Q: What chemical problem does this site on the bacterial DUF1993 domain-containing protein pose for an antibody?

A: It mixes polar and oily surfaces. A loop presents acidic side chains, prolines, a phenylalanine and exposed backbone, while nearby helices add hydrophobic groups and charges of both signs. A binder has to cover the nonpolar parts while replacing the water around the polar ones.

Q: The target sequence is: MRYTTSSIAYAAIDQMFKGLTLSLDKAAAHAKASGVDETVYTSWRLAPDMFTMARQVQIACDIAVRGLTRLSGAEPPSFPDTEKTFAELKERIAMAQAHVKSLDVAKIDADPDADITVPMRDTTMTFKRHQFLAHFILPNVYFHVTAAYLNLRNAGVPLGKGDFLARS

The starting antibody Fv is: VH: EVQLLESGGGLVQPGGSLRLSCAASGFTFSYHAMYWVRQAPGKGLEWVSSIYSLSGKTYYADSVKGRFTISRDNSKNTLYLQMNSLRAEDTAVYYCARLSKDYYGEYFAYWGQGTLVTVSS VL: DIQMTQSPSSLSASVGDRVTITCRASQSVEDKLNWYQQKPGKAPKLLIYAASNLQSGVPSRFSGSGSGTDFTLTISSLQPEDFATYYCQQIYSASLTFGQGTKLEIK

Folding the sequences together gives this model.
């Protein structure tokens, strides 16, 4: 088997989004069993200056979608950030997965040592294309999936690393 | 360069219909959520309707729900607003706007110049 | 719908003054609050997004603060070109709402 930019990306993103979906399912069950409104969990923050649990999910989706779309040579799409419920967040994850799977794999895998320039807040960054995956896309996906997981765990949802890693 | 150009405004009698268009260029139209925002003469801004990229979900202000229909034709890079059962209070300049976002938030940085709809007998 | 209330409705100030406009939401909108400037006959212009982030090309005399329900737009030293109407806008809900506007007049 050959390790390519797309094969590494899809395997990692599929695992993280499956684990995130399972964690959201457990959170929904916990909210229902506790009689707690879902927005208590989706608006949860680990600190006043950190993003909400819902926003952590939204950003994880955006990084995967925008990052892989840029590697495919296309302009990244934009999803509005209006999700308030676990069902809406799971729908967001499903849309992100569908979009990344629709991308042209040959274009993602082309020229892994060529430069890609990515706009940032006040500057641009240049990566080798394979480094854009390894040093930007995946670390950010892992960060925000972990942050969403930790928000739910901190709010009392009975999660463990097995849920994060998408193990049955 | 992102550009948005509204058209289709004009004078119409109460109860009438009008269709607004917003021609888009300079970006991949199908990838962006699009919005209509209106402003009655001498009044503030009022959101009217939204259509999301990819999902196609649509949303409407209560004041227009059931009377207005937002749509898009991605092959023509055009956003539409079909306005039926028009009332005097629908008199306004109608803007189209494209949703923008970054890591920190969502906002409207790109607007058309607006098209005037006047509903009067 | 989330009501957005601006204060004051109108304001007169001199060049060089510090100007403060407030916006209150009827429920928490987190930091999903934008500020726009509008001059007569023109489309709105984005100044601030996500409560405190300055849009590219907007002068640094503009700043925003707040979260939850209470937000503030500040102009640190008023200039003649700042004569305009200012709107806050929440984008927390799919049903977007704007404040009623604050008309800033130069003395």

How should I read the comparisons?

A: All structures and binding changes here are computed, and none is measured. Each mutant is compared with the parent, the best design so far. Numbering is sequential along each chain. Antibody residues are marked heavy-chain or light-chain, and the rest belong to the target.

Q: What does heavy-chain Y31→N do?

A: This CDR-H1 tyrosine lies against target E75, P76, P77 and H99, and shares a backbone hydrogen bond with S78. Computed binding goes up with the swap, and the mutant becomes the parent. Asparagine keeps the P77 contact and the S78 bond, and hydrogen bonds to the backbone of E75. That specific bond may be worth more than the ring's broader coverage.

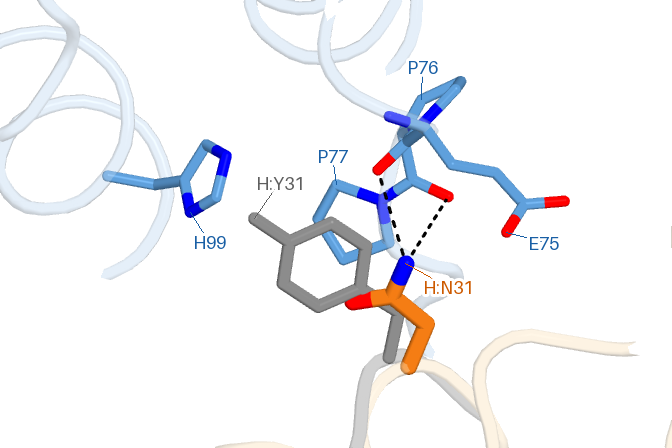
Heavy-chain Y31→N, with the old side chain gray, the new one orange, and target E75, P76, P77 and H99 blue. Throughout, dashed lines are the polar contacts of just the one model drawn; the text goes by what most predictions agree on, which may be fewer bonds.

Q: What about heavy-chain K101→F, in CDR-H3?

A: The lysine forms salt bridges with target D62 and D81 and hydrogen bonds to the F79 backbone, though it also sits near the positive R55 and R92. Computed binding goes down sharply. Phenylalanine rests against R66, P76, P77 and S78 instead. Those contacts probably cannot make up for depriving the acids of their positive partner.

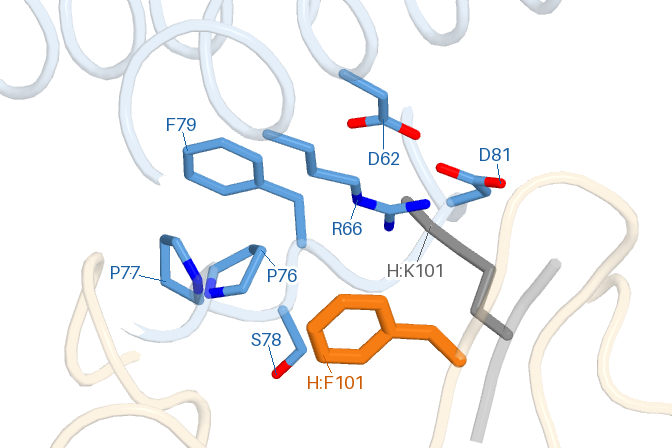
Heavy-chain K101→F among target D62, R66, P76, P77, S78, F79 and D81.

Q: And light-chain N53→D?

A: In the parent, this CDR-L2 asparagine only grazes target R121. The swap leaves computed binding about the same, so it is not kept. Aspartate does lie against R121 and form a salt bridge, but the cost of pulling water away from both charges may cancel the gain.

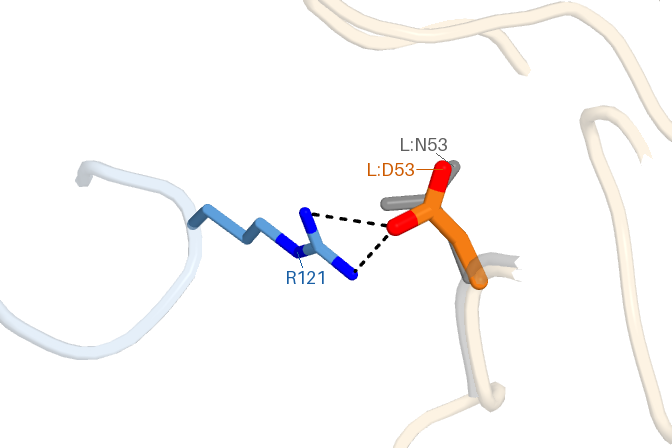
Light-chain N53→D beside target R121.

Q: How does heavy-chain Y103→L fare?

A: The CDR-H3 tyrosine touches target F51, I59 and H144, and its backbone hydrogen bonds to R55. With leucine, computed binding goes down. The R55 bond and I59 contact survive, but F51 and H144 are lost, while light-chain E30 gains a salt bridge with target R45. Leucine seems too small to span the surface that the ring covers.

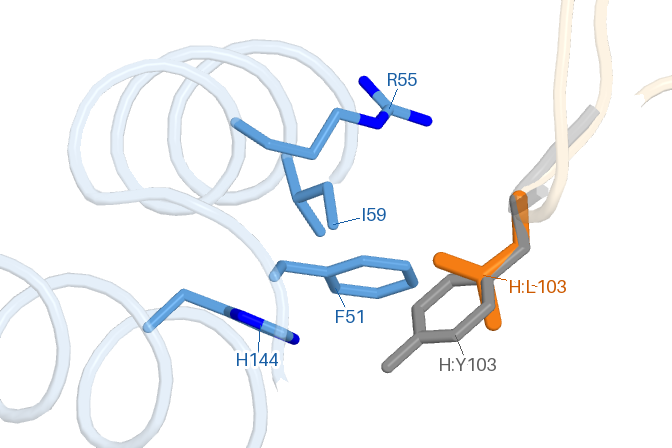
Heavy-chain Y103→L with target F51, R55, I59 and H144.

Q: What happens with light-chain S56→N?

A: This CDR-L2 serine has no lasting contact with the target. Computed binding is essentially unchanged. Asparagine finds no partner either, which is the likely reason.

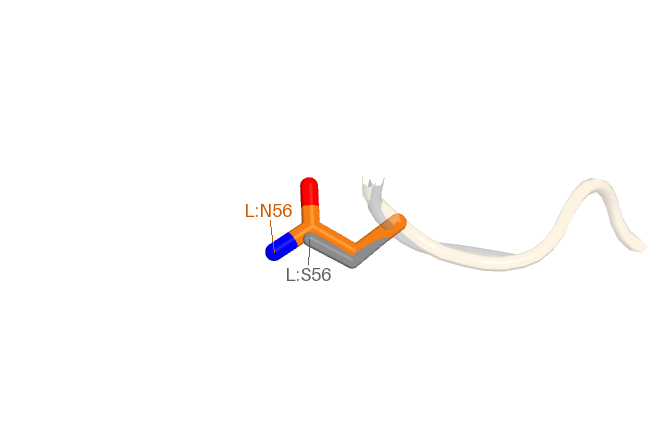
Light-chain S56→N, with no target residue near enough to draw.

Q: What comes of heavy-chain D102→E?

A: The aspartate, in CDR-H3, hydrogen bonds to target R55 through its own backbone. Computed binding stays about level. Glutamate only brushes R55, heavy-chain Y104 gains contact with target F51, and heavy-chain K101 loses its close fit against target D81. The charge is preserved, and these small shifts may offset one another.

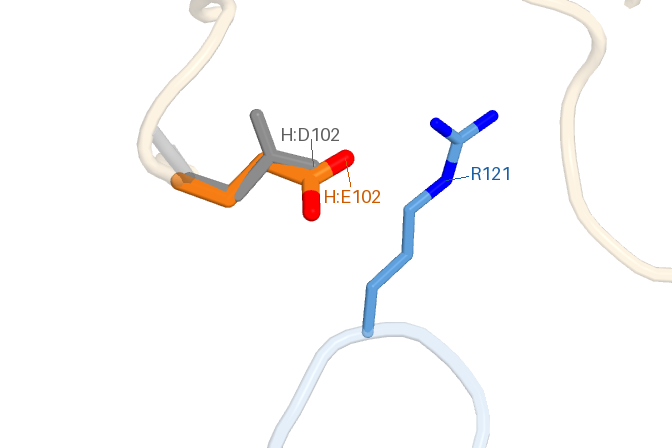
Heavy-chain D102→E, shown with target R121.

Q: And the framework swap light-chain Y49→W?

A: The tyrosine makes glancing contact with target R121. There is no real change in computed binding. Tryptophan lies more fully against R121, heavy-chain Y104 meets target F51, and light-chain E30 pairs with target R45, while heavy-chain K101 fits less closely against target D81. The contacts do not explain why these additions bring no benefit.

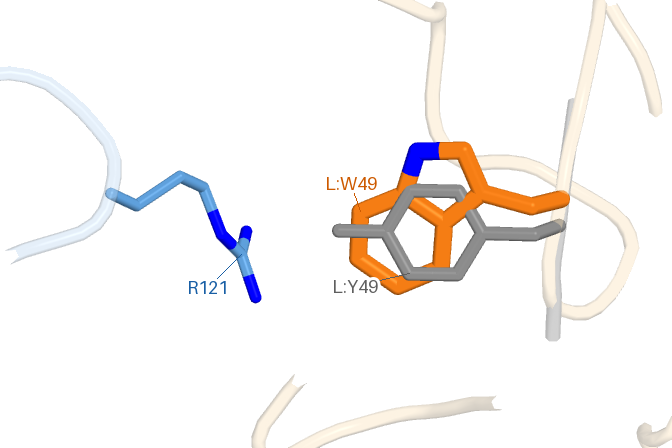
Light-chain Y49→W next to target R121.

Q: What does heavy-chain S55→N do in CDR-H2?

A: The serine scarcely reaches target M95. Here computed binding goes up, and this mutant becomes the parent, with heavy-chain Y31→N still in place. Asparagine settles against F79 and M95. Its neighbors gain too: heavy-chain Y52 now touches target F79, and heavy-chain L54 touches target M95. A slightly larger side chain appears to help the whole loop sit against this hydrophobic patch.

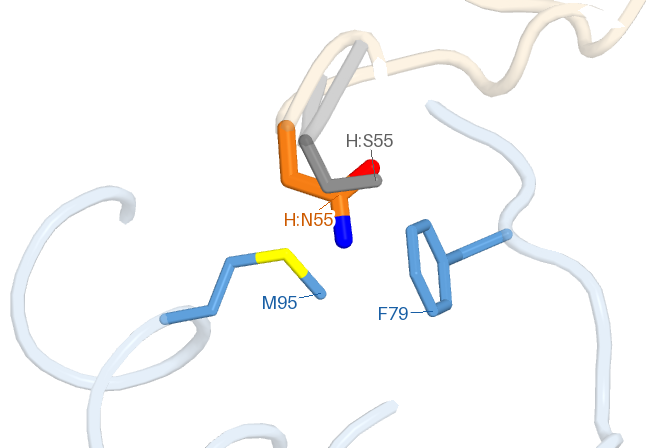
Heavy-chain S55→N with target F79 and M95.

Q: How about heavy-chain E106→D?

A: This CDR-H3 glutamate contacts target P80 and D81 and hydrogen bonds to the D81 backbone, despite their matching charges. Computed binding holds roughly steady. Aspartate keeps the bond, the P80 contact and the nearby like charge. Heavy-chain H32 gains hydrogen bonds to target E75 and S78, while other antibody residues lose contacts with P77, P80 and T82, plausibly an even trade.

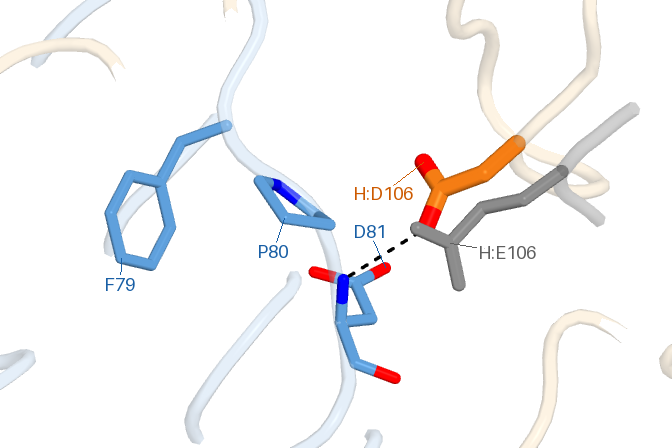
Heavy-chain E106→D beside target F79, P80 and D81.

Q: What is the effect of heavy-chain L54→V?

A: The CDR-H2 leucine nestles against target P77, F79 and M95. Computed binding goes down when valine replaces it. Valine retains only F79, and heavy-chain Y52 and heavy-chain N55 both lose their contact with that ring. Hydrophobic character alone seems insufficient without leucine's reach.

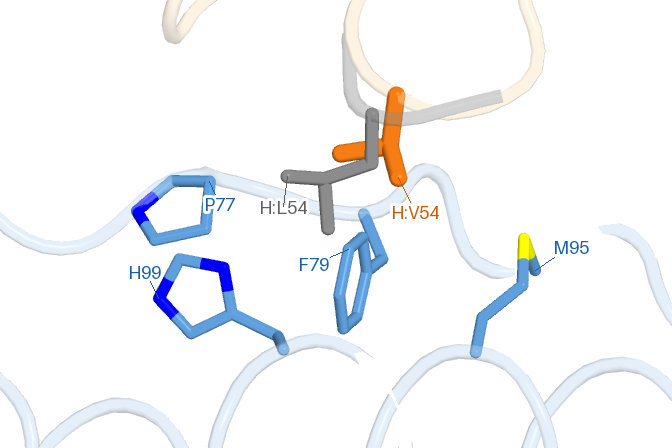
Heavy-chain L54→V with target P77, F79, M95 and H99.

Q: And heavy-chain N55→F?

A: The parent's asparagine touches target F79 and M95. This swap sends computed binding down by a large margin. Phenylalanine contacts only M95, heavy-chain Y52 loses target F79, and heavy-chain L54 loses target P77. Since asparagine outperforms both serine and phenylalanine, the position probably suits an intermediate size, with a bulky ring displacing the loop.

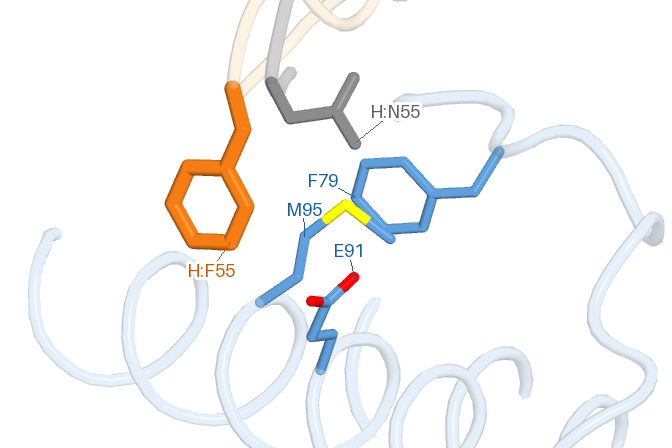
Heavy-chain N55→F near target F79, E91 and M95.

Q: What about light-chain L54→D?

A: This leucine, in CDR-L2, makes no consistent target contact. The mutant's computed binding is much like the parent's. Aspartate just skims target R121, presumably too loosely for the opposite charges to matter.

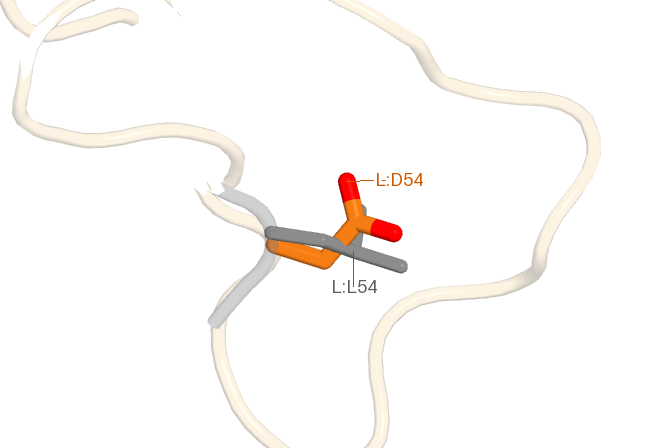
Light-chain L54→D, with no target residue close enough to show.

Q: How does heavy-chain K57→H turn out?

A: The CDR-H2 lysine forms a salt bridge with target E91. With histidine there, computed binding goes down. The bridge gives way to a marginal contact. Histidine is shorter and mostly uncharged at neutral pH, so it likely lacks both the reach and the charge that E91 favors.

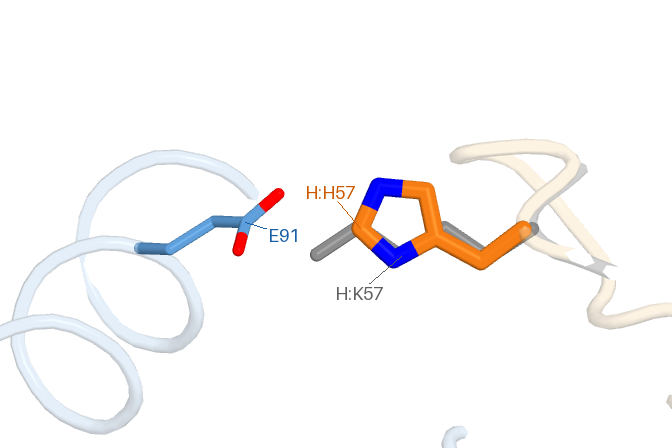
Heavy-chain K57→H beside target E91.

Q: What follows from heavy-chain S53→A?

A: This CDR-H2 serine hydrogen bonds to the backbone of target S78. Computed binding goes down. Alanine has no hydroxyl to make that bond and hardly meets S78. Heavy-chain Y52 and heavy-chain N55 also lose target F79, and heavy-chain L54 loses target M95, suggesting that the serine holds its neighbors in position.

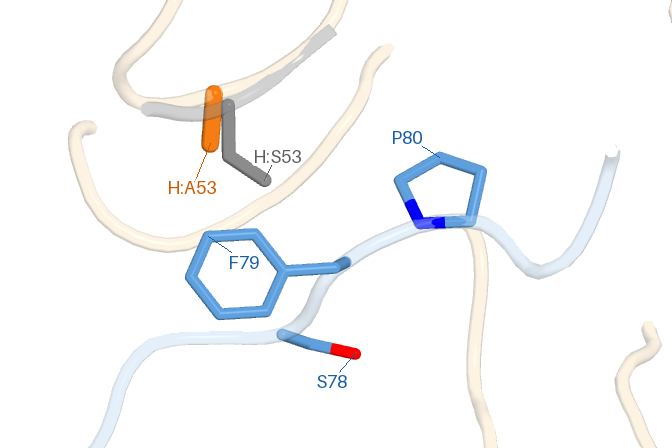
Heavy-chain S53→A with target S78, F79 and P80.

Q: And heavy-chain Y52→R, in the same loop?

A: The tyrosine lies against target F79 and P80 and hydrogen bonds to T82. For this mutant, computed binding goes down. Arginine preserves the P80 contact and T82 bond but misses F79. Heavy-chain L54 also loses target M95, and heavy-chain N55 loses target F79. The aromatic ring probably supplies a fit that a flexible, charged side chain cannot.

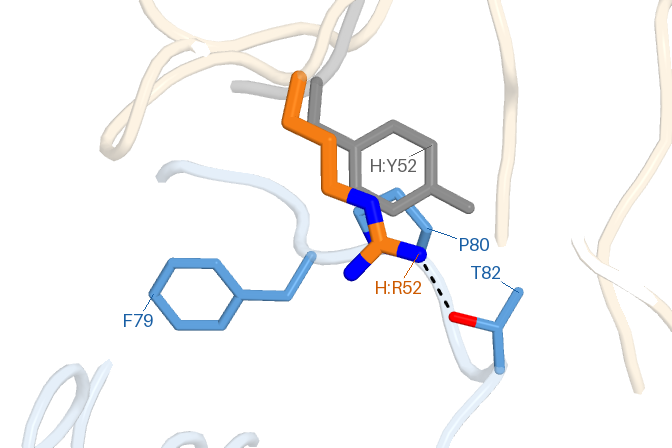
Heavy-chain Y52→R alongside target F79, P80 and T82.

Q: What does heavy-chain L54→K do?

A: The leucine, as before, touches target P77, F79 and M95. Lysine takes computed binding down. It keeps only F79, heavy-chain Y52 and heavy-chain N55 come away from that ring, and heavy-chain S53 loses its bond to target S78. Taken with valine, this suggests that the position needs length and nonpolar bulk together.

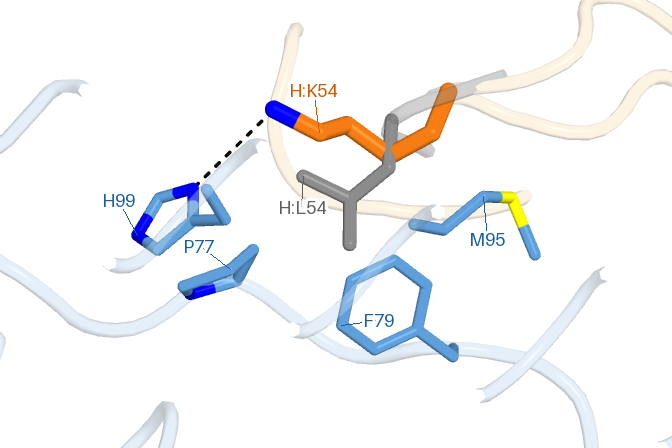
Heavy-chain L54→K with target P77, F79, M95 and H99.

Q: What about heavy-chain F27→Y?

A: This CDR-H1 phenylalanine has no stable contact with the target. Computed binding stays about where it is. Tyrosine lightly brushes target E75, and light-chain E30 gains a salt bridge with target R45, but neither appears to add much.

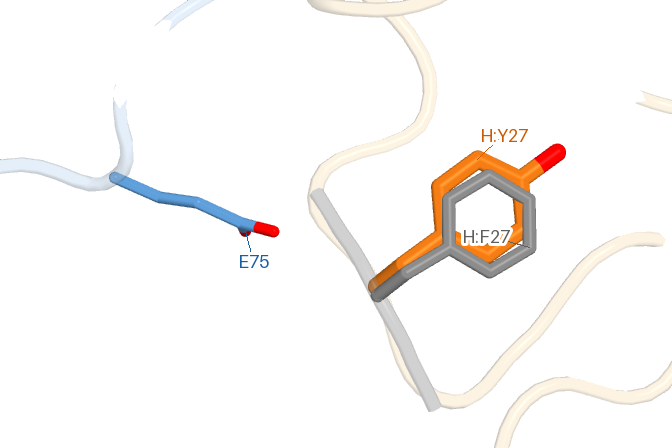
Heavy-chain F27→Y near target E75.

Q: Which design comes out best overall?

A: The one carrying heavy-chain Y31→N/S55→N and no other swap. Its computed binding is far above that of the starting antibody, and its interface is predicted with confidence.

Its sequence is: VH: EVQLLESGGGLVQPGGSLRLSCAASGFTFSNHAMYWVRQAPGKGLEWVSSIYSLNGKTYYADSVKGRFTISRDNSKNTLYLQMNSLRAEDTAVYYCARLSKDYYGEYFAYWGQGTLVTVSS VL: DIQMTQSPSSLSASVGDRVTITCRASQSVEDKLNWYQQKPGKAPKLLIYAASNLQSGVPSRFSGSGSGTDFTLTISSLQPEDFATYYCQQIYSASLTFGQGTKLEIK

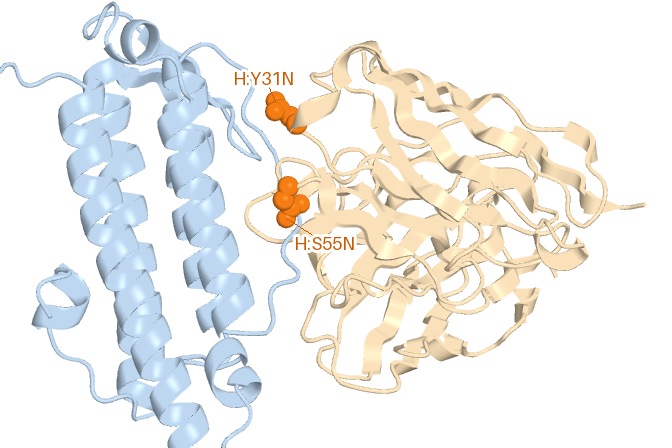
The whole final complex, with the target pale blue, the antibody pale orange, and the side chains of heavy-chain Y31→N/S55→N as orange spheres.

Q: So what does this target want from a binder?

A: The predictions favor hydrogen bonds along the backbone of the target loop, a close fit around F79, P80 and M95, and positive partners for the acids. Asparagine at heavy-chain 31 and serine at heavy-chain 53 supply backbone bonds. Tyrosine at heavy-chain 52, leucine at heavy-chain 54 and a midsized asparagine at heavy-chain 55 cover the hydrophobic patch, apparently as a unit. Lysine is favored at heavy-chain 101 for target D62 and D81, and at heavy-chain 57 for target E91. Heavy-chain 103 suits an aromatic ring that reaches target F51, while either acid serves at heavy-chain 102 or 106.

The predictions argue most strongly against phenylalanine at heavy-chain 55 or 101. They also disfavor shortening or charging heavy-chain 54, putting arginine at heavy-chain 52, and removing the hydroxyl at heavy-chain 53. Extra light-chain contact with target R121, even a salt bridge, brings no clear gain in computed binding.